# Antibody replacements against a FeoA-like domain

The target is the ferrous iron transporter FeoA-like domain-containing protein from Flammeovirga.

Target sequence: MISLDTLPIGVVGIISEFSDKVVGSRLIELGLYPGKRIQVVRKAPFNGGLYIKSDKNAFAIGLTEAKSVFTTTD

Starting Fv (chains numbered sequentially; H: marks heavy, L: light, and no prefix the target): VH: EVQLVESGGGLVQPDGSLRLSCAVSGYTNVGQLTINWIRQAPGKGLEWVASVLPLGFKYYNPSVKGRITISRDDSKNTFYLQMNSLRAEDTAVYYCARTGVDSGGGPFDVWGQGTLVTVSS VL: DIQLTQSPSSLSASVGDRVTITCRASQSLILFSINALNWYQQKPGKAPKLLIYAASSLQSGVPSRFSGSGSGTDFTLTISSLQPEDFATYYCQQTRDLPYTFGQGTKVEIK

Co-folded model of the target and the binder:
């Protein structure tokens, strides 16, 4: 189980849990919940965050928030 | 337009139980809503009580843990707050409010009118 | 828990005055690169009404005389020219961390 900030670009992760409940609640409201597939598309320069995708939707997430999102890889 | 209406308040004895309802109208996809309950004791400020998210995820204020259960019935467009083991400090107006997910910052952008719960000896 | 302290707790002002209310958080409120701080207006016997979200974004339908500013831990609500309908109690709220918390309120009264 690895945090989203350490998931390699292009590797599909499966959301397993959130260590920050508010980050979790906001992601759940956007359709990013435990069991959902997620992928890092690219990383913004200067530690500016991650661009992630799930299904047809793309999102930006900061590194601090990404550290609280845990994934598994198959 | 989205409207929220609370009901179920009233006078209840200490250690009693009460179920509040929050009926949602003017919205076609209630399953995507996050509903919050906020209370306000007479002459006092606002206190967040609980939230229920899509797919039934739930969070509670530690001050009410073990005594309060939040739930949703999307088929009835209704959200519930079950209150048990009521105490005098639970006397308040109880509001339900929607989280504005498109607004950023997680604001409560639509509120009901409130329902009064009075816990008397 | 994140504590929010509003200043002042109450004030008296005349129609047309510029009113400034501050909210100080015990921890930074930045989440997803925004400030998770919201402002509400409440009139007696009524539910709160959202004014400002994300520290500085004006809610639809709220008059432009209301504005919000600040970042991190220090925030300000400003009413540029107070109107008769603005006499109310104002609350800041953080949604950065659970439990969500509100400031103690600032009552704005007619002088």

All structures and binding effects here are model predictions, not experimental findings.

## Phenylalanine in place of H:Pro54 and L:Leu31, serine in place of L:Thr95

The starting design was the first reference. H:Pro54 in CDR-H2 grazed Ile28 and Glu29, L:Leu31 in CDR-L1 packed against Val22 and Glu65, and L:Thr95 in CDR-L3 hydrogen-bonded to Arg26. The mutant showed a large predicted loss and had no reliable pose. The added rings may have crowded the interface, but no replacement could be blamed individually.

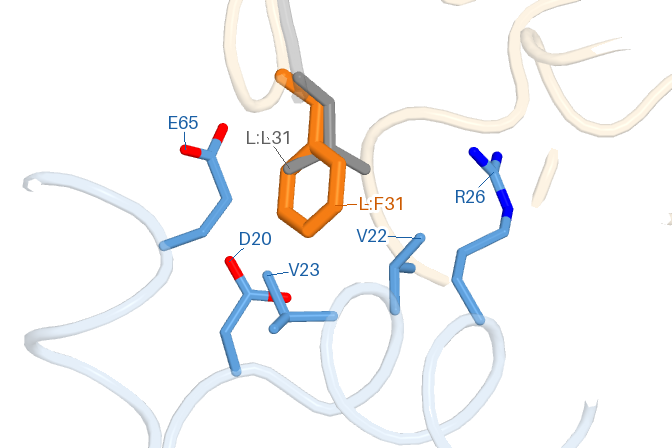
Phenylalanine in place of L:Leu31, overlaid on the earlier pose near Val22 and Glu65 (old side chain gray, new orange, target blue). The close-ups each come from a single predicted structure, whose polar contacts are dashed; the text follows the consensus of the predictions, so the two can differ.

## Glutamine in place of L:Arg96

This CDR-L3 arginine formed a salt bridge with Asp20, in a target loop. The modelled interaction got much weaker, and the antibody could not be placed confidently. Glutamine can hydrogen-bond but is neutral, suggesting that the charge pair mattered.

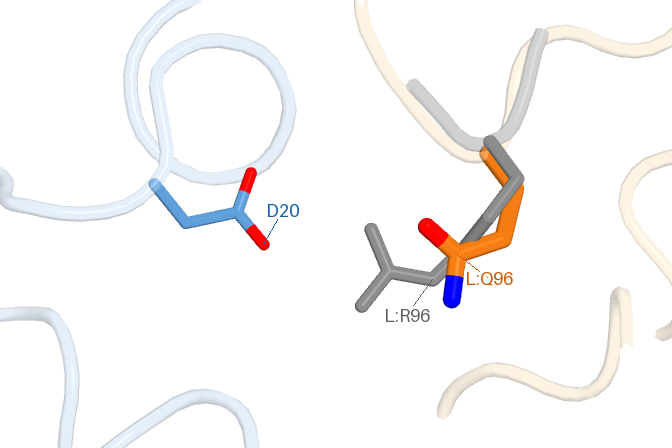
Glutamine in place of L:Arg96, overlaid on the earlier pose beside Asp20.

## Valine in place of H:Leu53, isoleucine in place of L:Tyr100

H:Leu53 in CDR-H2 rested on the helical residues Ser25 and Ile28, while L:Tyr100 in CDR-L3 brushed Val22 and Ser25. This mutant ranked far lower, with an uncertain pose. Both side chains stayed hydrophobic but shrank, possibly leaving gaps.

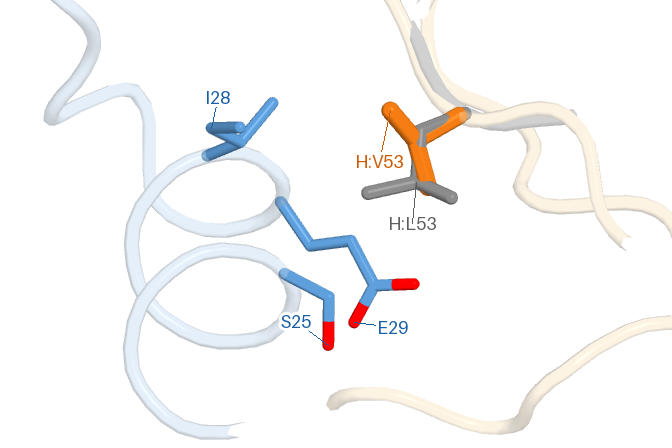
Valine in place of H:Leu53, overlaid on the earlier pose near Ser25, Ile28 and Glu29.

## Phenylalanine in place of H:Leu53

The leucine against Ser25 and Ile28 was now replaced alone. The predicted effect was strongly negative, and no dependable pose emerged. Hydrophobicity was apparently not enough: this spot seemed to need leucine's shape.

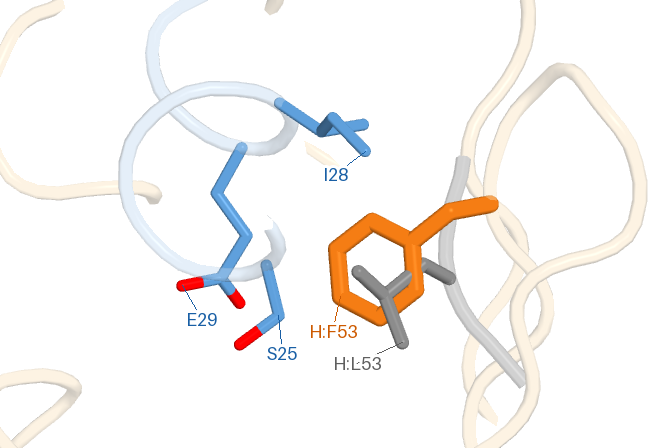
Phenylalanine in place of H:Leu53, with Ser25, Ile28 and Glu29.

## Aspartate in place of L:Ser33

This CDR-L1 serine made only glancing contact with Glu65. The mutant underperformed in silico and lacked a trustworthy pose. Repulsion between two carboxylates was a plausible cause.

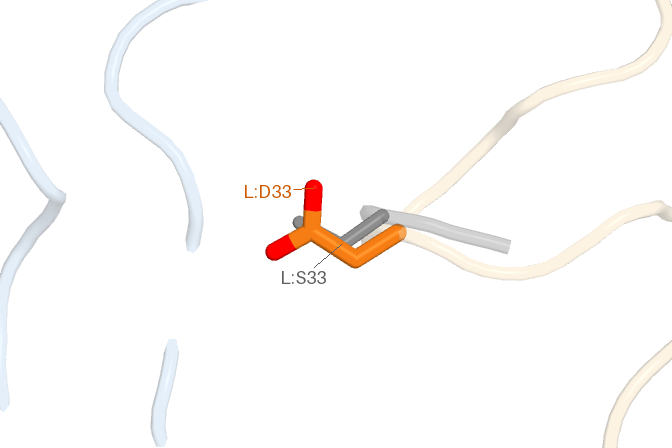
Aspartate in place of L:Ser33, with no target residue close enough to draw.

## Tyrosine in place of H:Phe57, isoleucine in place of L:Leu31

H:Phe57 in CDR-H2 lay against Ile28 and Pro34, and L:Leu31 against Val22 and Glu65. The pair brought a predicted gain and became the reference.

Tyrosine kept the ring's contacts, while isoleucine touched Val22 and Val23, an all-hydrophobic setting that may have suited it. Elsewhere, L:Tyr100 gained a hydrogen bond to Arg26, and L:Phe32 lost contact with Ile61. Neither replacement could be credited separately.

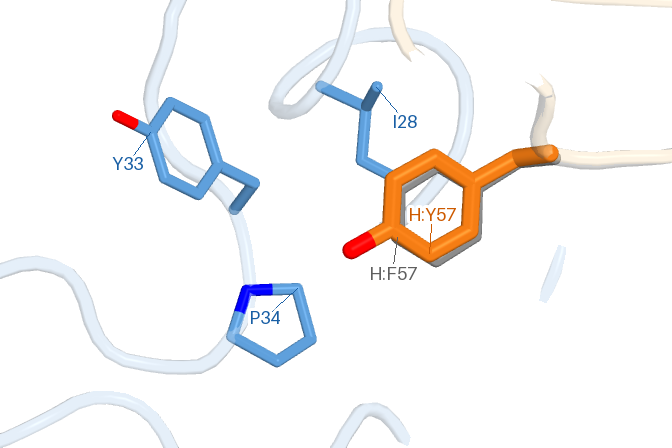
Tyrosine in place of H:Phe57, with Ile28, Tyr33 and Pro34.

## Phenylalanine in place of H:Tyr57, tyrosine in place of L:Ile31, glycine in place of L:Thr95

H:Tyr57 covered Ile28 and Pro34, L:Ile31 met Val22 and Val23, and L:Thr95 here only skimmed Val22. The mutant ranked far lower and could not be positioned reliably. Both mutants with a ring at L:31 had now fared poorly, hinting at limited room, although both also altered L:Thr95.

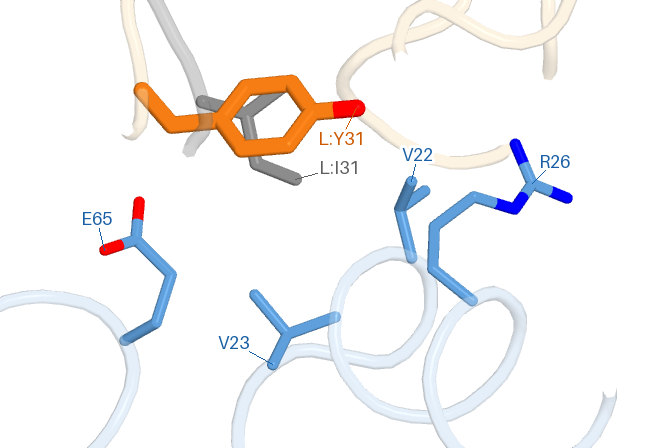
Tyrosine in place of L:Ile31, overlaid on the earlier pose near Val22 and Val23.

## Asparagine in place of H:Thr34, aspartate in place of H:Gly104

H:Thr34 in CDR-H1 hydrogen-bonded to Glu29, and H:Gly104 in CDR-H3 lightly touched Arg26. A large predicted loss followed, with no credible pose. Asparagine may have missed threonine's bonding geometry, or aspartate may have strained the loop despite its attraction to arginine.

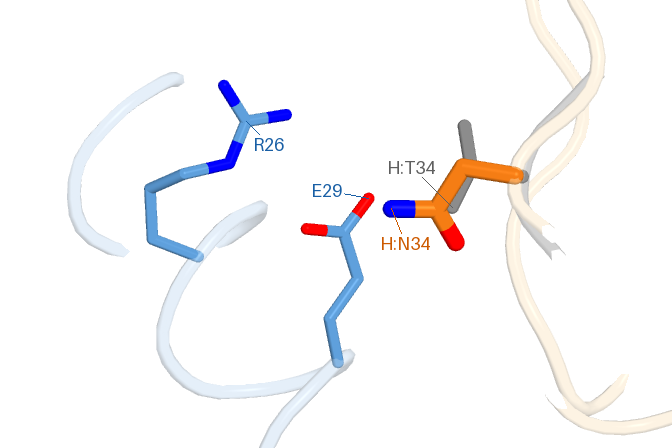
Asparagine in place of H:Thr34, overlaid on the earlier pose near Arg26 and Glu29.

## Phenylalanine in place of L:Leu98

This CDR-L3 leucine packed against Lys21. The mutant outperformed the reference in silico and took over that role.

The ring spanned Lys21, Val22 and Ser25, probably covering the helix more fully. H:Tyr59 moved from Lys21 to Ser25, H:Leu53 gained packing on Glu29 as H:Pro54 lost it, and the H:Gly104 backbone hydrogen-bonded to Arg26.

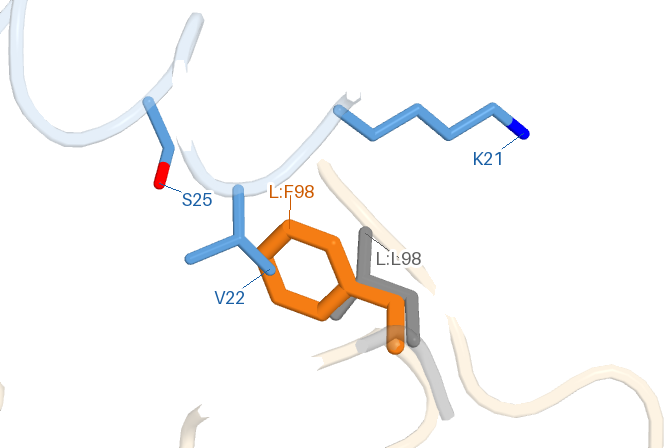
Phenylalanine in place of L:Leu98, with Lys21, Val22 and Ser25.

## Asparagine in place of H:Leu53, proline in place of H:Gly104

H:Leu53 now touched Ser25, Ile28 and Glu29, while H:Gly104 made its backbone bond to Arg26. The modelled interaction became far weaker, and the pose was doubtful. Asparagine offered little to the hydrophobic Ile28, and proline restricts a backbone that glycine leaves flexible; either could have been responsible.

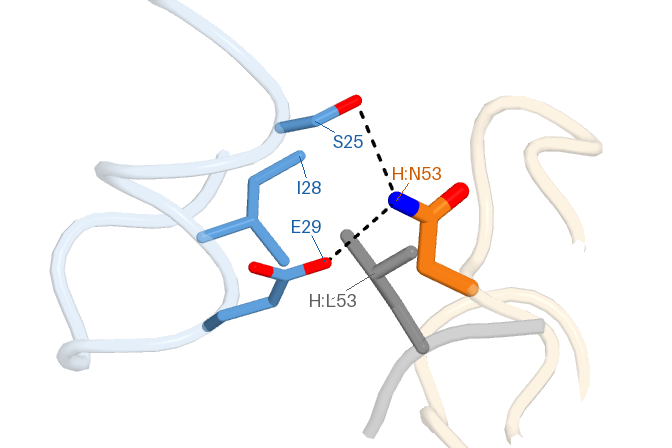
Asparagine in place of H:Leu53, with Ser25, Ile28 and Glu29.

## Asparagine in place of H:Tyr59 and L:Thr95

H:Tyr59 in CDR-H2 leaned on Ser25, and the L:Thr95 backbone bonded to Arg26. The predicted effect was negative. H:Asn59 hydrogen-bonded to Ser25, but L:Asn95 merely brushed Val22 and Arg26. The new bond apparently did not make up for the lost ring and backbone bond.

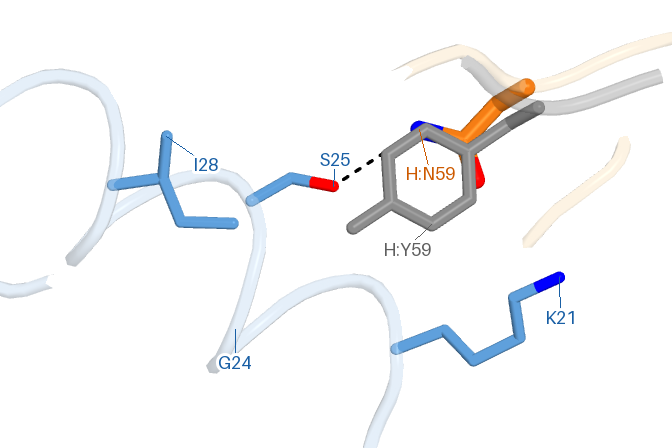
Asparagine in place of H:Tyr59, with Lys21, Gly24, Ser25 and Ile28.

## Tyrosine in place of L:Phe98, serine in place of L:Tyr100

L:Phe98 covered Lys21, Val22 and Ser25, and L:Tyr100 hydrogen-bonded to Arg26. The mutant underperformed badly in silico.

The antibody shifted: L:Tyr98 packed against Pro45 and Phe46 and bonded to the Phe46 backbone, L:Ser100 touched Phe46, and H:Tyr57 lost a contact with Tyr33. Serine was probably too short to reach Arg26, and the new contacts seemed a poor substitute for those on the helix.

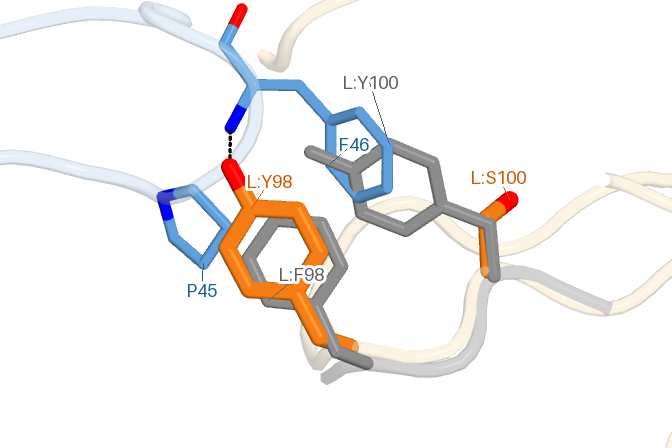
Tyrosine in place of L:Phe98 and serine in place of L:Tyr100, near Pro45 and Phe46, with the old binder overlaid on the new pose.

## Lysine in place of H:Leu55, asparagine in place of H:Gly100, alanine in place of H:Gly105

H:Leu55 in CDR-H2 packed against Tyr33. In CDR-H3, H:Gly100 had no stable target contact and H:Gly105 grazed Arg26. The modelled interaction got stronger, making this mutant the reference.

All three positions kept their contact patterns, while H:Thr34 and H:Val101 gained packing on Glu29. Lysine's long chain can lie along an aromatic ring, and removing two glycines may have steadied CDR-H3, but these contributions were not separated.

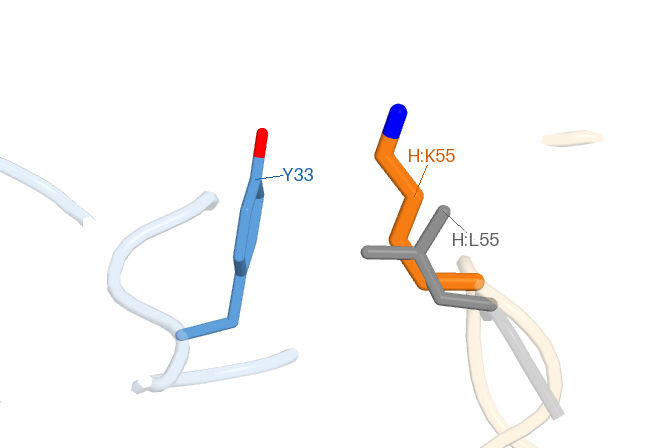
Lysine in place of H:Leu55, beside Tyr33.

## Asparagine in place of L:Ala36, serine in place of L:Asp97

L:Ala36 in CDR-L1 made no consistent target contact, and L:Asp97 in CDR-L3 skimmed Val22. The outcome was a large predicted loss.

L:Asn36 bonded to Arg26, L:Ser97 packed against Val22, and H:Pro54 reached Tyr33. However, the Glu29 hydrogen bond passed from H:Thr34 to H:Thr99, H:Leu53 left Ser25, and H:Tyr57 left Tyr33. The light-chain contacts may have come at the expense of the heavy chain's fit.

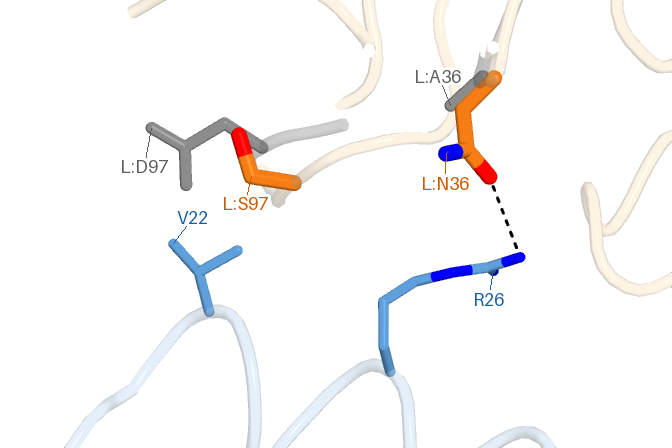
Serine in place of L:Asp97 and asparagine in place of L:Ala36, near Val22 and Arg26, with the old binder overlaid on the new pose.

## Valine in place of L:Phe32, arginine in place of L:Phe98

L:Phe32 in CDR-L1 packed against Val23, Arg26 and Glu65, with a backbone bond to Glu65, while L:Phe98 covered Lys21, Val22 and Ser25. This mutant ranked much lower, without a convincing pose. Losing both rings probably removed substantial packing, and Lys21 may have repelled the arginine.

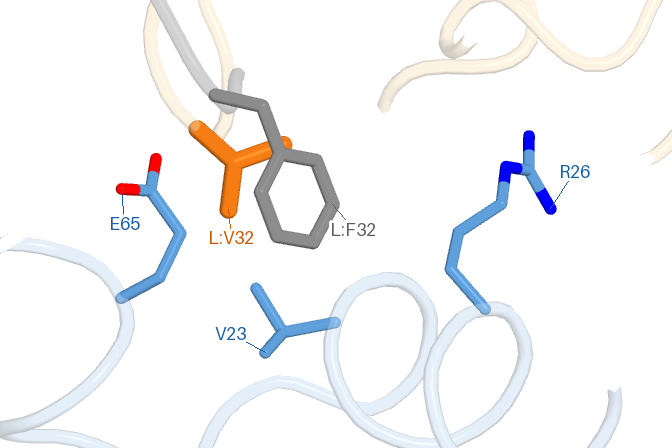
Valine in place of L:Phe32, overlaid on the earlier pose near Val23, Arg26 and Glu65.

## Glutamate in place of H:Pro107

This CDR-H3 proline had no lasting target contact. The predicted effect was about neutral, so the reference stayed. Glutamate also remained clear of the target, which may explain the tolerance, although L:Phe32 picked up Leu27 and L:Thr95 gained a hydrogen bond to Arg26.

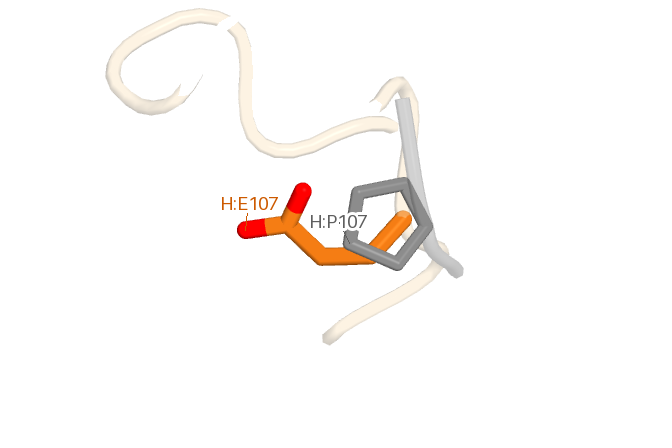
Glutamate in place of H:Pro107, with no target residue close enough to draw.

## Histidine in place of H:Thr34, aspartate in place of H:Ser103, leucine in place of L:Ile31

H:Thr34 bonded to and packed against Glu29, H:Ser103 in CDR-H3 brushed Arg26, and L:Ile31 met Val22 and Val23. The predicted effect was sharply negative, leaving the pose unresolved. Leucine had been accommodated in the starting design, so the bulky histidine or the added charge seemed likelier causes.

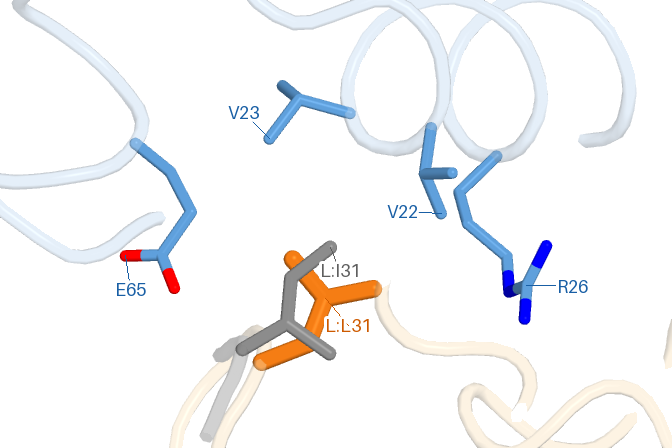
Leucine in place of L:Ile31, with Val22, Val23, Arg26 and Glu65.

## Methionine in place of H:Pro54 and L:Asp97, histidine in place of L:Arg96

H:Pro54 rested on Glu29, L:Asp97 grazed Val22, and L:Arg96 paired with Asp20. The modelled interaction weakened greatly.

H:Met54 packed against Gly31 and Tyr33, and L:Met97 against Val22, but L:His96 only skimmed Arg26. H:Thr34 lost Glu29, and L:Ile31 lost Val22. As the earlier glutamine replacement suggested, giving up the salt bridge probably contributed.

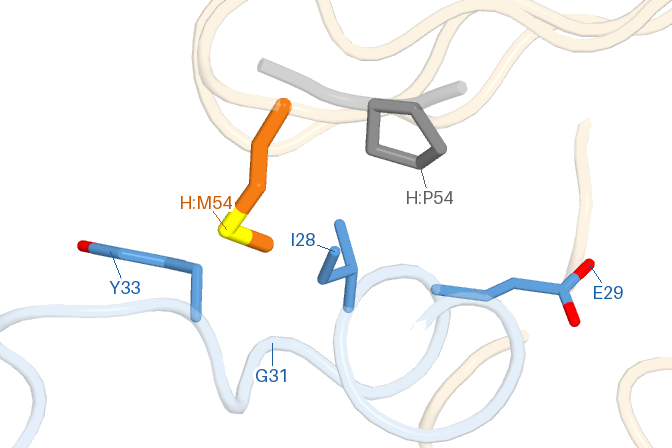
Methionine in place of H:Pro54, with Ile28, Glu29, Gly31 and Tyr33.

## The final design and what the target wants

The best design carried H:Lys55, H:Tyr57, H:Asn100, H:Ala105, L:Ile31 and L:Phe98. It ranked far higher than the start, with a confidently predicted interface.

Final sequence: VH: EVQLVESGGGLVQPDGSLRLSCAVSGYTNVGQLTINWIRQAPGKGLEWVASVLPKGYKYYNPSVKGRITISRDDSKNTFYLQMNSLRAEDTAVYYCARTNVDSGAGPFDVWGQGTLVTVSS VL: DIQLTQSPSSLSASVGDRVTITCRASQSLIIFSINALNWYQQKPGKAPKLLIYAASSLQSGVPSRFSGSGSGTDFTLTISSLQPEDFATYYCQQTRDFPYTFGQGTKVEIK

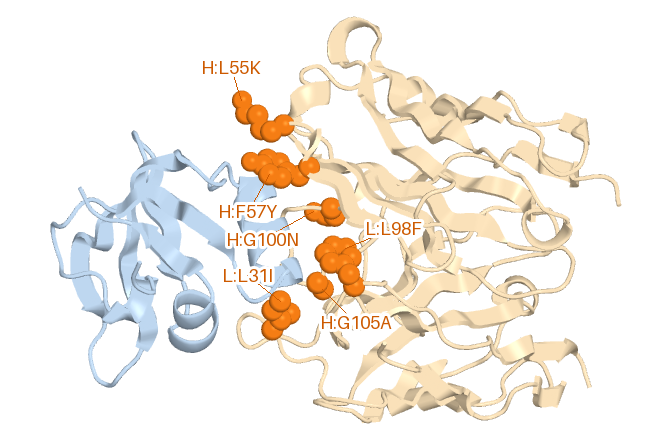
The final complex, with the target pale blue, the binder pale orange and the replaced side chains as orange spheres.

The predictions favor close packing along the helical surface from Lys21 to Glu29: phenylalanine at L:98 over Lys21, Val22 and Ser25, leucine at H:53 against Ile28, and arginine at L:96 reaching loop residue Asp20. These positions had the clearest evidence, from single replacements.

Less directly, they favor an aliphatic side chain at L:31 beside Val22 and Val23, aromatic rings at L:32, H:57 and H:59, and a long side chain at H:55 against Tyr33. Glu29 was held by the small hydroxyl-bearing H:Thr34, and Arg26 by L:Tyr100 and the backbones of H:Gly104 and L:Thr95.

The predictions argue against a ring at H:53, a neutral residue at L:96, an acid at L:33 near Glu65, and new contacts that displace established ones.